The target was an amidophosphoribosyltransferase-like protein from Rikenellaceae, and the sequence used may be one domain of it.

Target sequence: MECRWDLPMTGYALQEQNYVTELFAARLEFDHACALLFFESGDLRRLIHRLKYRSRADIARLMGEIFGYYLRQSPYYRDIDLLVPVPLHWFKRLIRGYNQAEEICRGMSRAMGIECDFSLVKRKRFTEQQARKETEERWDNVRGAFRYRGGDLSGRKLLLIDDVLTTGSTIEACGTELLKSGCRLNIATLAVAVRHRDGNTNSTLKS

The site ran from a helix and adjoining loop (Y19 to R27), past T166, T167 and E172, to the R138–R143 segment. It also included R195, H196 and L205 near the C-terminus.

The starting design was a 72-residue minibinder: MKMSEEELKLRAKEIITMFLIIAKDQFFAIMEDKDLTIEEKIQEFLKQAEKQLKYHIKRLKKLIKQYKEENK

Backbone model:
Amino acid sequence: MECRWDLPMTGYALQEQNYVTELFAARLEFDHACALLFFESGDLRRLIHRLKYRSRADIARLMGEIFGYYLRQSPYYRDIDLLVPVPLHWFKRLIRGYNQAEEICRGMSRAMGIECDFSLVKRKRFTEQQARKETEERWDNVRGAFRYRGGDLSGRKLLLIDDVLTTGSTIEACGTELLKSGCRLNIATLAVAVRHRDGNTNSTLKS
Amino acid sequence: MKMSEEELKLRAKEIITMFLIIAKDQFFAIMEDKDLTIEEKIQEFLKQAEKQLKYHIKRLKKLIKQYKEENK
Repeated sequence: MECRWDLPMTGYALQEQNYVTELFAARLEFDHACALLFFESGDLRRLIHRLKYRSRADIARLMGEIFGYYLRQSPYYRDIDLLVPVPLHWFKRLIRGYNQAEEICRGMSRAMGIECDFSLVKRKRFTEQQARKETEERWDNVRGAFRYRGGDLSGRKLLLIDDVLTTGSTIEACGTELLKSGCRLNIATLAVAVRHRDGNTNSTLKS
Repeated sequence: MKMSEEELKLRAKEIITMFLIIAKDQFFAIMEDKDLTIEEKIQEFLKQAEKQLKYHIKRLKKLIKQYKEENK
């Protein structure tokens, strides 16, 4: 907690085009996309590594409140109808007892006054037999592990929320399922992992 | 203001630079995946790189078309 104010802010919530929008432009249909923090700057990475020994739902929720506060000020995220966290991955790291995306979502809900829905998309279960199948089939099972369980949401603006954006495969898979609802998809992650940067500035493409 | 030759050059450079940045970042992110074999990592990178390259080529074509129309 003592190093939170030093975290590298992206400024992407106020930028219509940014690294996250470029990452997903070829992969998903969406209106807007952003991240709050740069993961690659070191500070957030060190904090997350130090927190792996215990559940820090309070920190995740507080970071969600901060994120929601910035999104609330943005013209691009003003009309969001529903916050949707990416369902818990069956990762070894997530066996710590909570879903960070859910807690981030709760914090954002408090700050933005927008409801969360934790049931629209479910993570498919798969058996050990399915997991031991051919390499390609195993790979598809991991990436396509979501199912949309909601009704028609045509025209509704959803904000899909996750903690750290790396390859974007999870968001792509989950977002693809959410789009079956007819919704207008928007994307927000707490952090984004960027290997190459031009510093801590919020520089984007020059017009 | 209609696009000058210098503006066309600048915008083309920005498109290519963004493709290279994303391709590099995706490669390293994929290589850090602990659940994939090296072959699976390379296959995933190729899939993503192809999508990104096609998208950025489309942006360049659109940019050139815009320039030609503004300078017809």

It met the site with helix 1, helix 2 and the loop between them. Every structure and binding outcome here was computed, and none was measured. Each variant was made from, and compared with, the best design so far, called the reference. Mutations always refer to the binder.

## Variant 1: D25Y+F28D

In helix 1, D25 hydrogen-bonded to target Y19 and the backbone of target R195 and H196, while F28 lay against R195. With D25Y+F28D, predicted affinity fell sharply. The variant could not be placed reliably on the target. Tyrosine may have been too bulky for the polar niche at 25, though F28D could also have contributed.

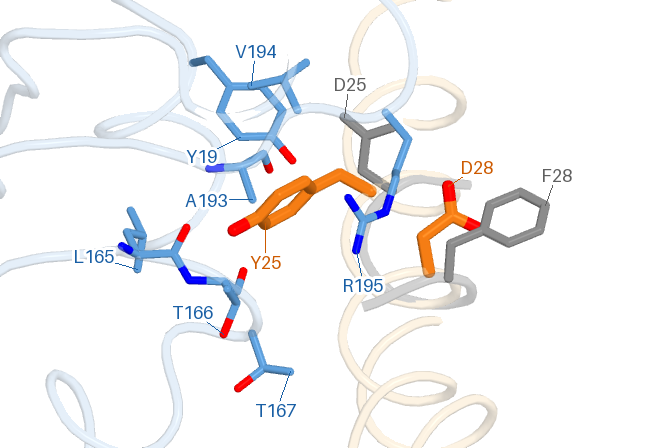
D25Y+F28D laid onto the reference pose near target Y19 and R195, with old side chains gray, new ones orange and target residues blue. Dashes in these pictures mark polar contacts in a single prediction; the text goes by what most predictions agree on, which may be fewer bonds.

## Variant 2: M18W+I30F

On helix 1, M18 rested on target E22, and I30 only grazed target T167. Given M18W+I30F, the binder was predicted to bind better. W18 spread across target Y19, E22, T201 and L205, and F30 settled against T167. Binder Q26 and Q48 also gained hydrogen bonds to target R27 and E172, respectively. The aromatic rings probably covered more surface, but their contributions were not separated. This became the reference.

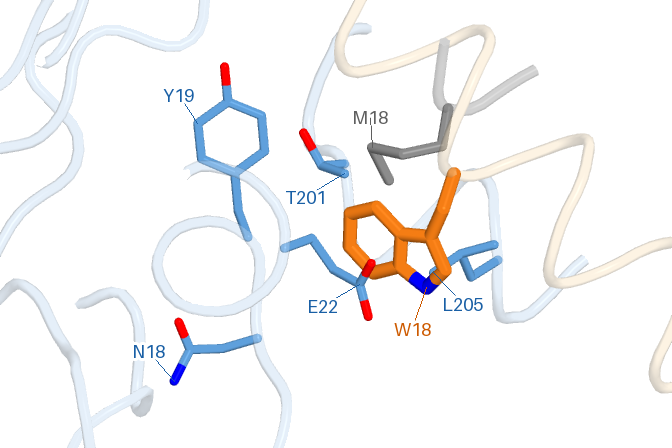
M18W beside target Y19, E22, T201 and L205.

## Variant 3: F28Y+A29K

F28 leaned on target R195, and its neighbor A29 on target T167. The F28Y+A29K variant was expected to bind far less avidly than the reference. No dependable complex emerged. A long, charged lysine may not have fitted where alanine sat, although the added hydroxyl at 28 could not be excluded as a cause.

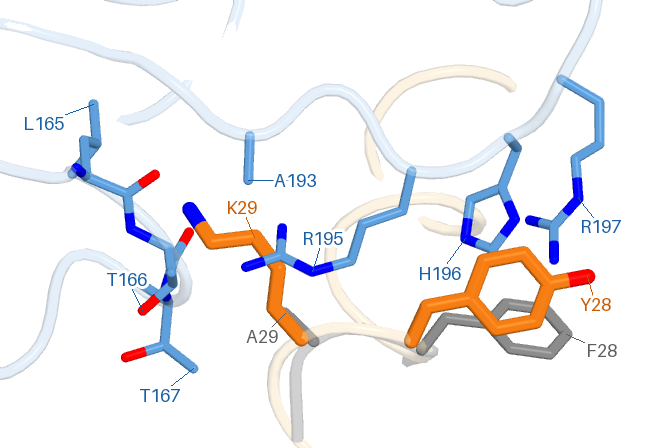
F28Y+A29K laid onto the reference pose near target T166, T167 and R195.

## Variant 4: Q26H+E44F

Q26 touched target L23 and T167 and hydrogen-bonded to target R27 and the T167 backbone. E44, in helix 2, brushed target W139 and R143. When Q26H+E44F was made, computed binding went down steeply. The binder's position became uncertain. Histidine may have failed to reproduce the glutamine's hydrogen bonds, or phenylalanine may have crowded its surroundings.

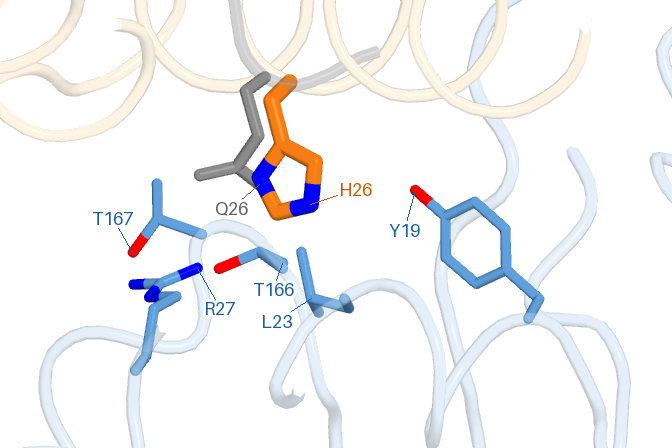
Q26H laid onto the reference pose near target L23, R27 and T167.

## Variant 5: F28M

F28 sat against target R195. Predicted binding after F28M improved. M28 kept that contact, while binder Q26 lost hydrogen bonds to target R27 and the T167 backbone, so the contacts did not explain the gain. A flexible methionine may simply have followed the arginine's side chain more comfortably. F28M was carried forward.

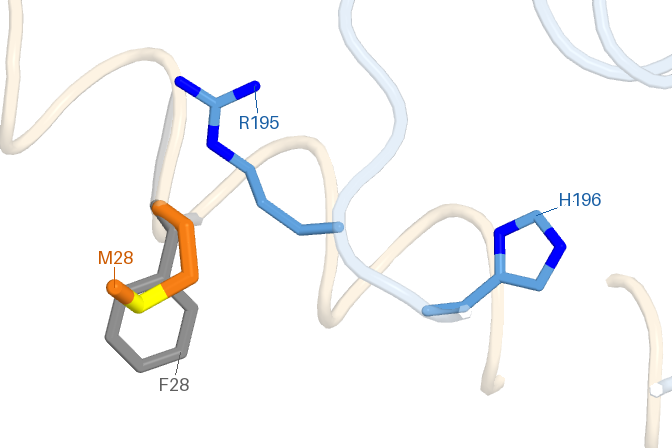
F28M beside target R195 and H196.

## Variant 6: F30L+L36Y

F30 covered target T167, and loop residue L36 just reached target N141. Once F30L+L36Y was introduced, the design became a weaker predicted binder. L30 touched target W139 and T167, and Y36 met target R138 and W139. Binder Q26 moved its backbone hydrogen bond from target T166 to T167. The added contacts did not account for the decline, which might have reflected losing the ring at 30 or straining the loop.

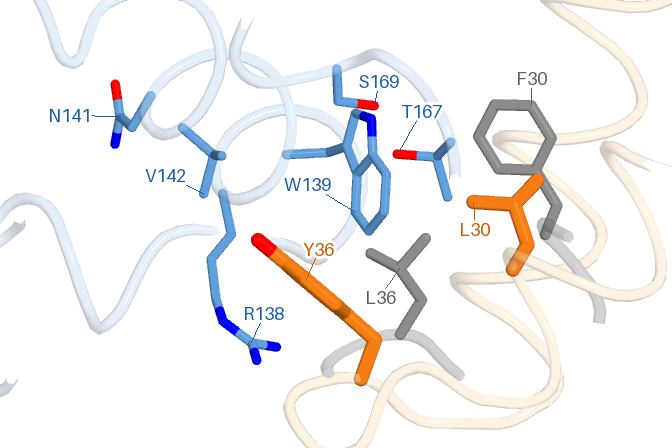
F30L+L36Y among target R138, W139 and T167.

## Variant 7: D35F+Q48V

D35, in the loop, touched target N141, and Q48, in helix 2, lay against and hydrogen-bonded to target R27. With D35F+Q48V, predicted affinity rose. F35 rested on target R138, and V48 stayed against R27, which regained its hydrogen bond to binder Q26. Binder L36 and E40 picked up contacts with target R138 and W139, respectively. The loop may have seated better, or valine may have freed R27 for Q26. Both mutations entered the reference.

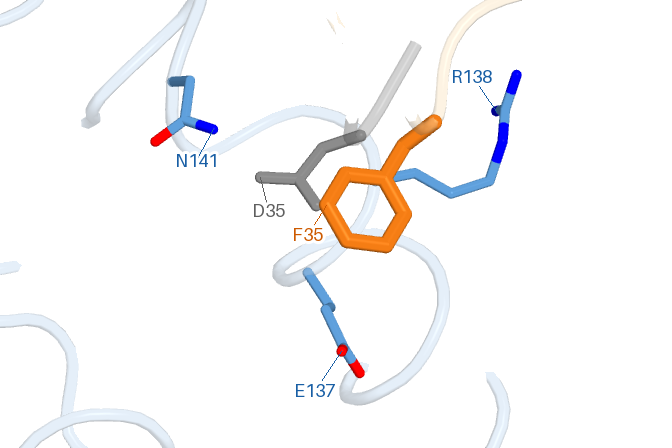
D35F near target E137, R138 and N141.

## Variant 8: F30Y+Y55L

F30 lay on target T167, and Y55, in helix 2, covered target A25 and A26. Given F30Y+Y55L, the binder was predicted to bind worse. Both positions kept their partners, and Y30 added a hydrogen bond to target S169. However, binder L36 lost target R138 and W139, and binder E40 also left W139. The hydroxyl may have displaced this region, or leucine may have covered the alanines less well.

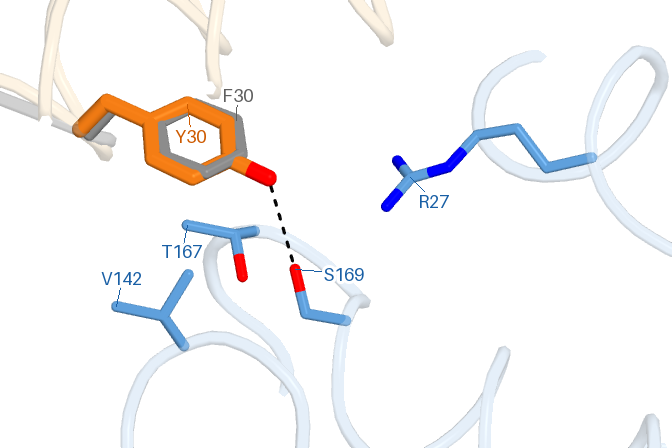
F30Y near target T167 and S169.

## Variant 9: I21L

I21, in helix 1, contacted target H196 and L205. The I21L variant was expected to bind about as well as the reference. L21 kept H196 but lost L205, suggesting that this position tolerated a differently branched side chain of equal size. The reference retained isoleucine.

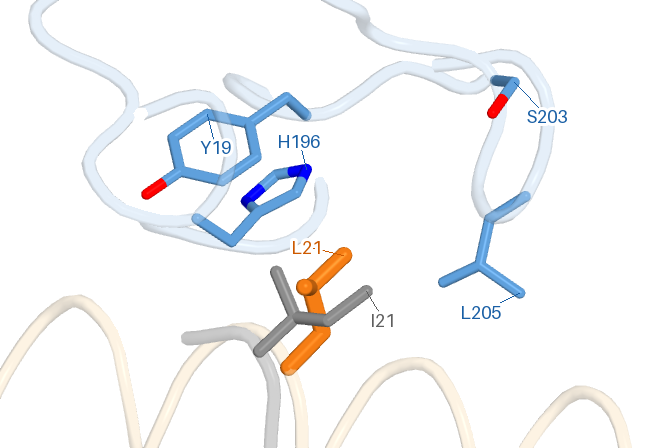
I21L near target H196 and L205.

## Variant 10: Q26W+K51M

Q26 sat against target L23 and T167, hydrogen-bonding to target R27 and the T166 backbone. K51, in helix 2, formed a salt bridge with target E172. When Q26W+K51M was made, computed binding dropped heavily. No trustworthy placement was found. Tryptophan was probably too large for the glutamine's niche, and methionine could not form the salt bridge; either might have sufficed.

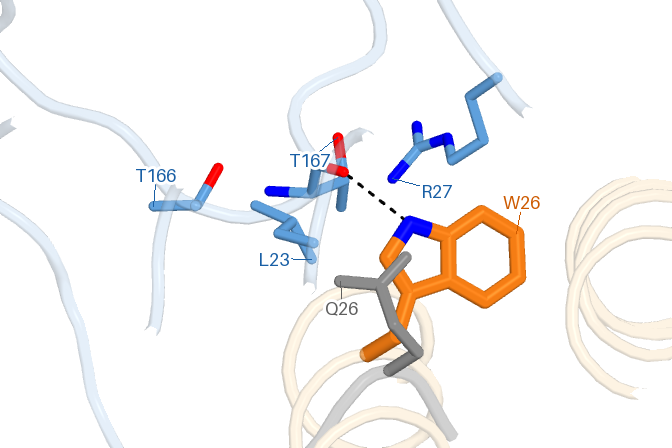
Q26W among target L23, R27, T166 and T167.

## Variant 11: I21V+K24F

I21 touched target H196 and L205, whereas K24, also in helix 1, had no lasting target contact. Predicted binding after I21V+K24F deteriorated. V21 kept the same partners and F24 reached target R195 and H196, while binder L36 lost target R138. The contacts gave no clear cause, though the smaller valine may have filled its space less well.

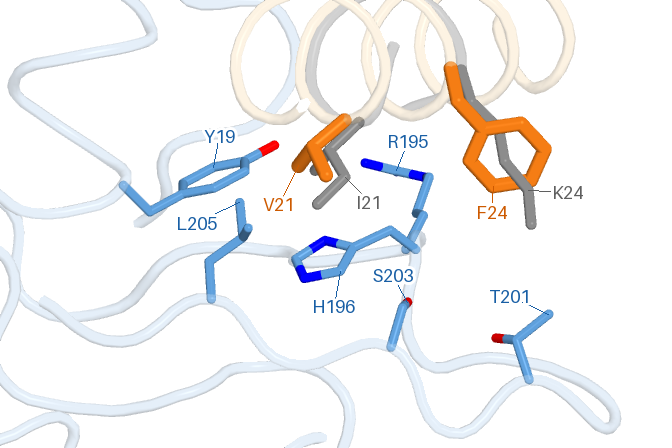
I21V+K24F near target R195, H196 and L205.

## Variant 12: A29I

A29 sat against target T167. Once A29I was introduced, the design became a much weaker predicted binder. I29 met target T166 and A193 instead. Binder Q26 lost its hydrogen bond to target R27, and binder L36 and E44 lost target V142. The extra bulk probably wedged helix 1 out of place, consistent with the earlier A29K-containing variant.

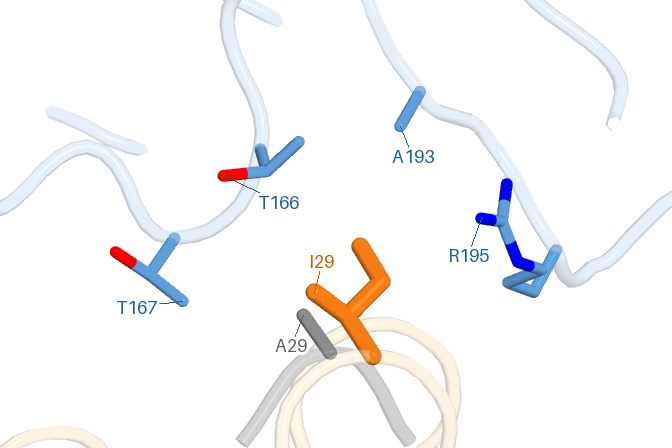
A29I among target T166, T167 and A193.

## Variant 13: W18T

W18 spanned target Y19, E22, L205 and S207. With W18T, predicted affinity fell. T18 reached only E22 and L205, and binder D25 no longer rested against Y19. This single change suggested that the broad indole covered a patch that a short side chain could not.

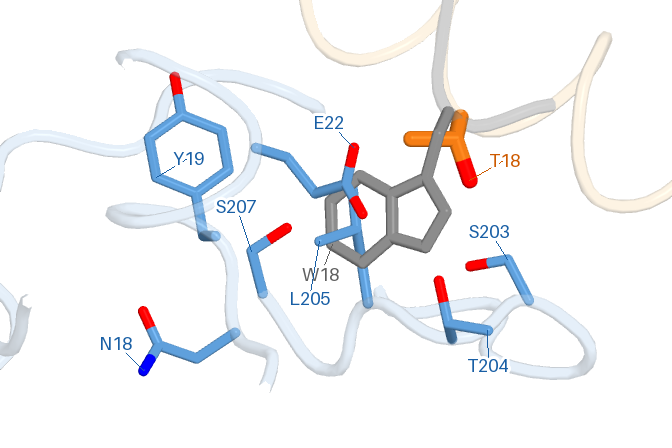
W18T near target Y19, E22, L205 and S207.

## Variant 14: E44N+K51H

E44 touched target W139 and V142 and formed a salt bridge with target R143, while K51 paired with target E172. Given E44N+K51H, the binder was predicted to bind worse. N44 kept only W139, and H51 made just a glancing contact with target A26. Both salt bridges were gone, and lost charge or shorter reach at either position could have been responsible.

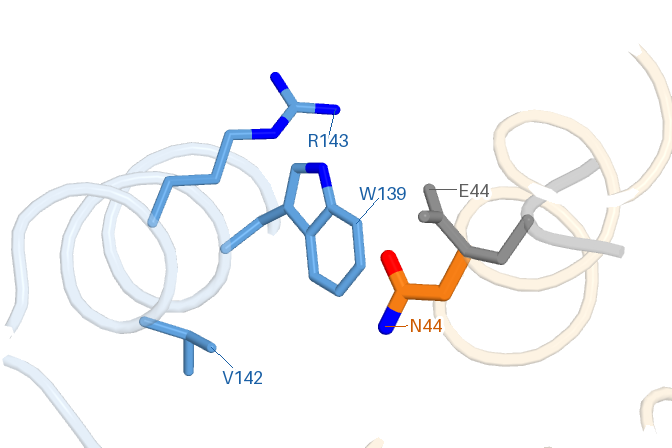
E44N near target W139, V142 and R143.

## Variant 15: E44Q

E44 lay against target W139 and V142, with its charge paired to target R143. The E44Q variant was expected to bind about as avidly as the reference. Q44 gave up the salt bridge but touched and hydrogen-bonded to W139. Charge at 44 therefore seemed dispensable, pointing to K51H or the shorter asparagine as the cause of the previous decline. The reference kept E44.

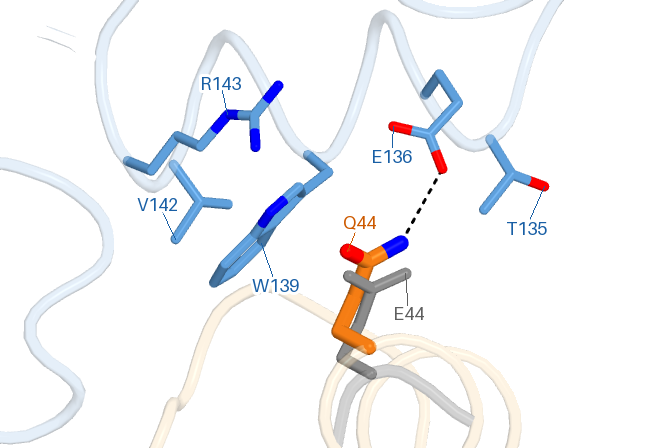
E44Q near target W139, V142 and R143.

## Variant 16: T17E+Y55I

T17, in helix 1, touched target L205, and Y55 lay over target A25 and A26. When T17E+Y55I was made, computed binding went far down. E17 had no persistent contact, while I55 still met the alanines, and binder E40 lost target W139. Glutamate probably suited the nonpolar L205 poorly. This was also another decline with an aliphatic residue at 55, although neither change there was isolated.

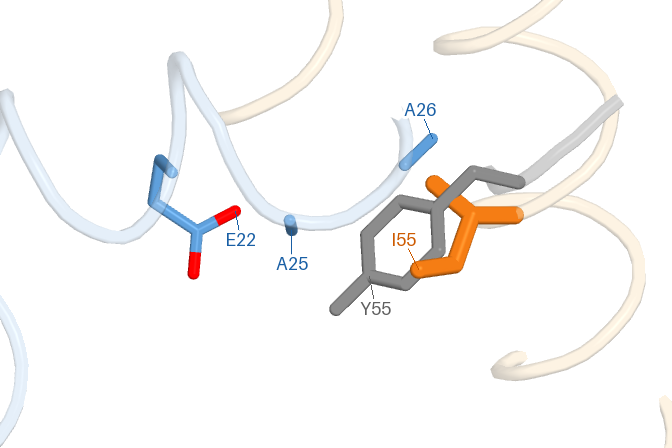
Y55I near target E22, A25 and A26.

## Variant 17: F30L+E40A

F30 rested on target T167, and E40, in helix 2, formed a salt bridge with target R138 and touched target W139. Predicted binding after F30L+E40A deteriorated greatly. L30 kept T167, but A40 no longer engaged the target, and binder Q26 lost its hydrogen bond to the target T166 backbone. Removing the salt bridge plausibly mattered, though F30L had already appeared in a variant predicted to be weaker.

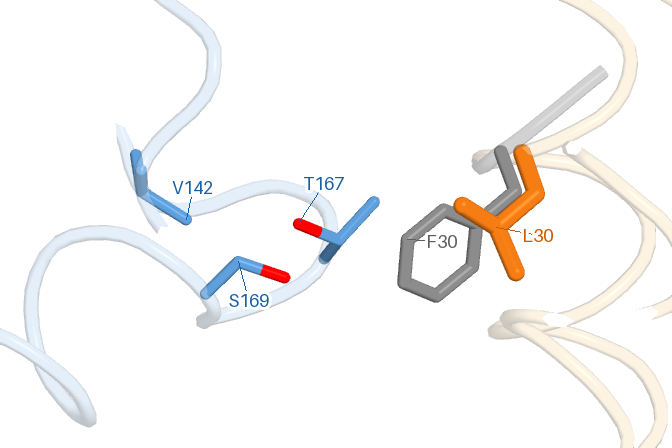
F30L near target V142, T167 and S169.

## Variant 18: W18K+D25N

W18 covered target Y19, E22, L205 and S207. D25 hydrogen-bonded to target Y19 and H196 and to the backbone of target R195 and H196. Once W18K+D25N was introduced, the design became a far weaker predicted binder. The binder shifted on the target, K18 scarcely reached E22, and N25 kept only the backbone hydrogen bonds. Losing the indole probably hurt, as in W18T, and neutralizing D25 may have added to it.

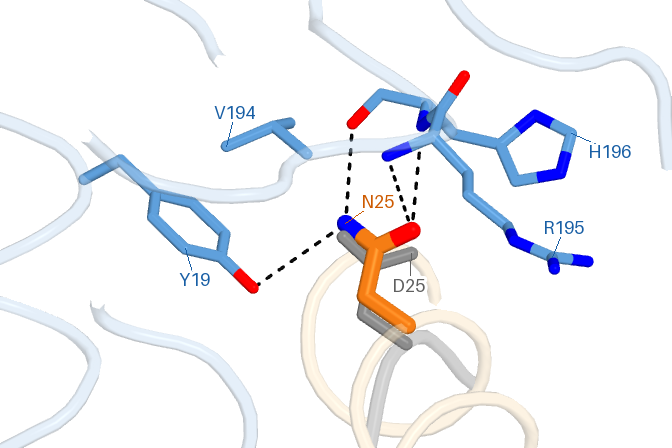
D25N near target Y19, R195 and H196.

## The final design

The best design was variant 7, carrying M18W+F28M+I30F+D35F+Q48V: MKMSEEELKLRAKEIITWFLIIAKDQFMAFMEDKFLTIEEKIQEFLKVAEKQLKYHIKRLKKLIKQYKEENK

It was predicted to bind far better than the starting design, with a confidently modelled interface.

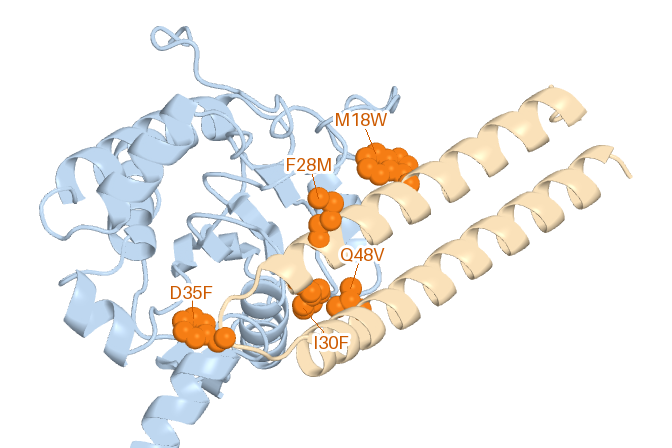
The final complex, with the target pale blue, the binder pale orange and side chains that differ from the start as orange spheres.

## What this target wants

The predictions favored a helix 1 anchored by a broad aromatic at binder position 18, over target Y19, E22 and L205, and a very small residue at 29, against target T167. Methionine suited 28, beside target R195, and isoleucine or leucine suited 21. These preferences had support from single mutations.

The remaining evidence came mostly from paired changes. It favored keeping binder D25 and Q26 for their hydrogen bonds to target side chains and backbone, and binder E40 and K51 for salt bridges to target R138 and E172. It also favored F30 against target T167, Y55 over target A25 and A26, and F35 together with V48, against target R138 and R27. Position 44 accepted either glutamate or glutamine.

The predictions argued against bulk at binder position 29 and a short side chain at 18. Less directly, they argued against rings at 25 or 26, glutamate at 17, and removing the charges at 40 or 51. Extra contacts alone were a poor guide, as several variants gained them and were still predicted to bind worse.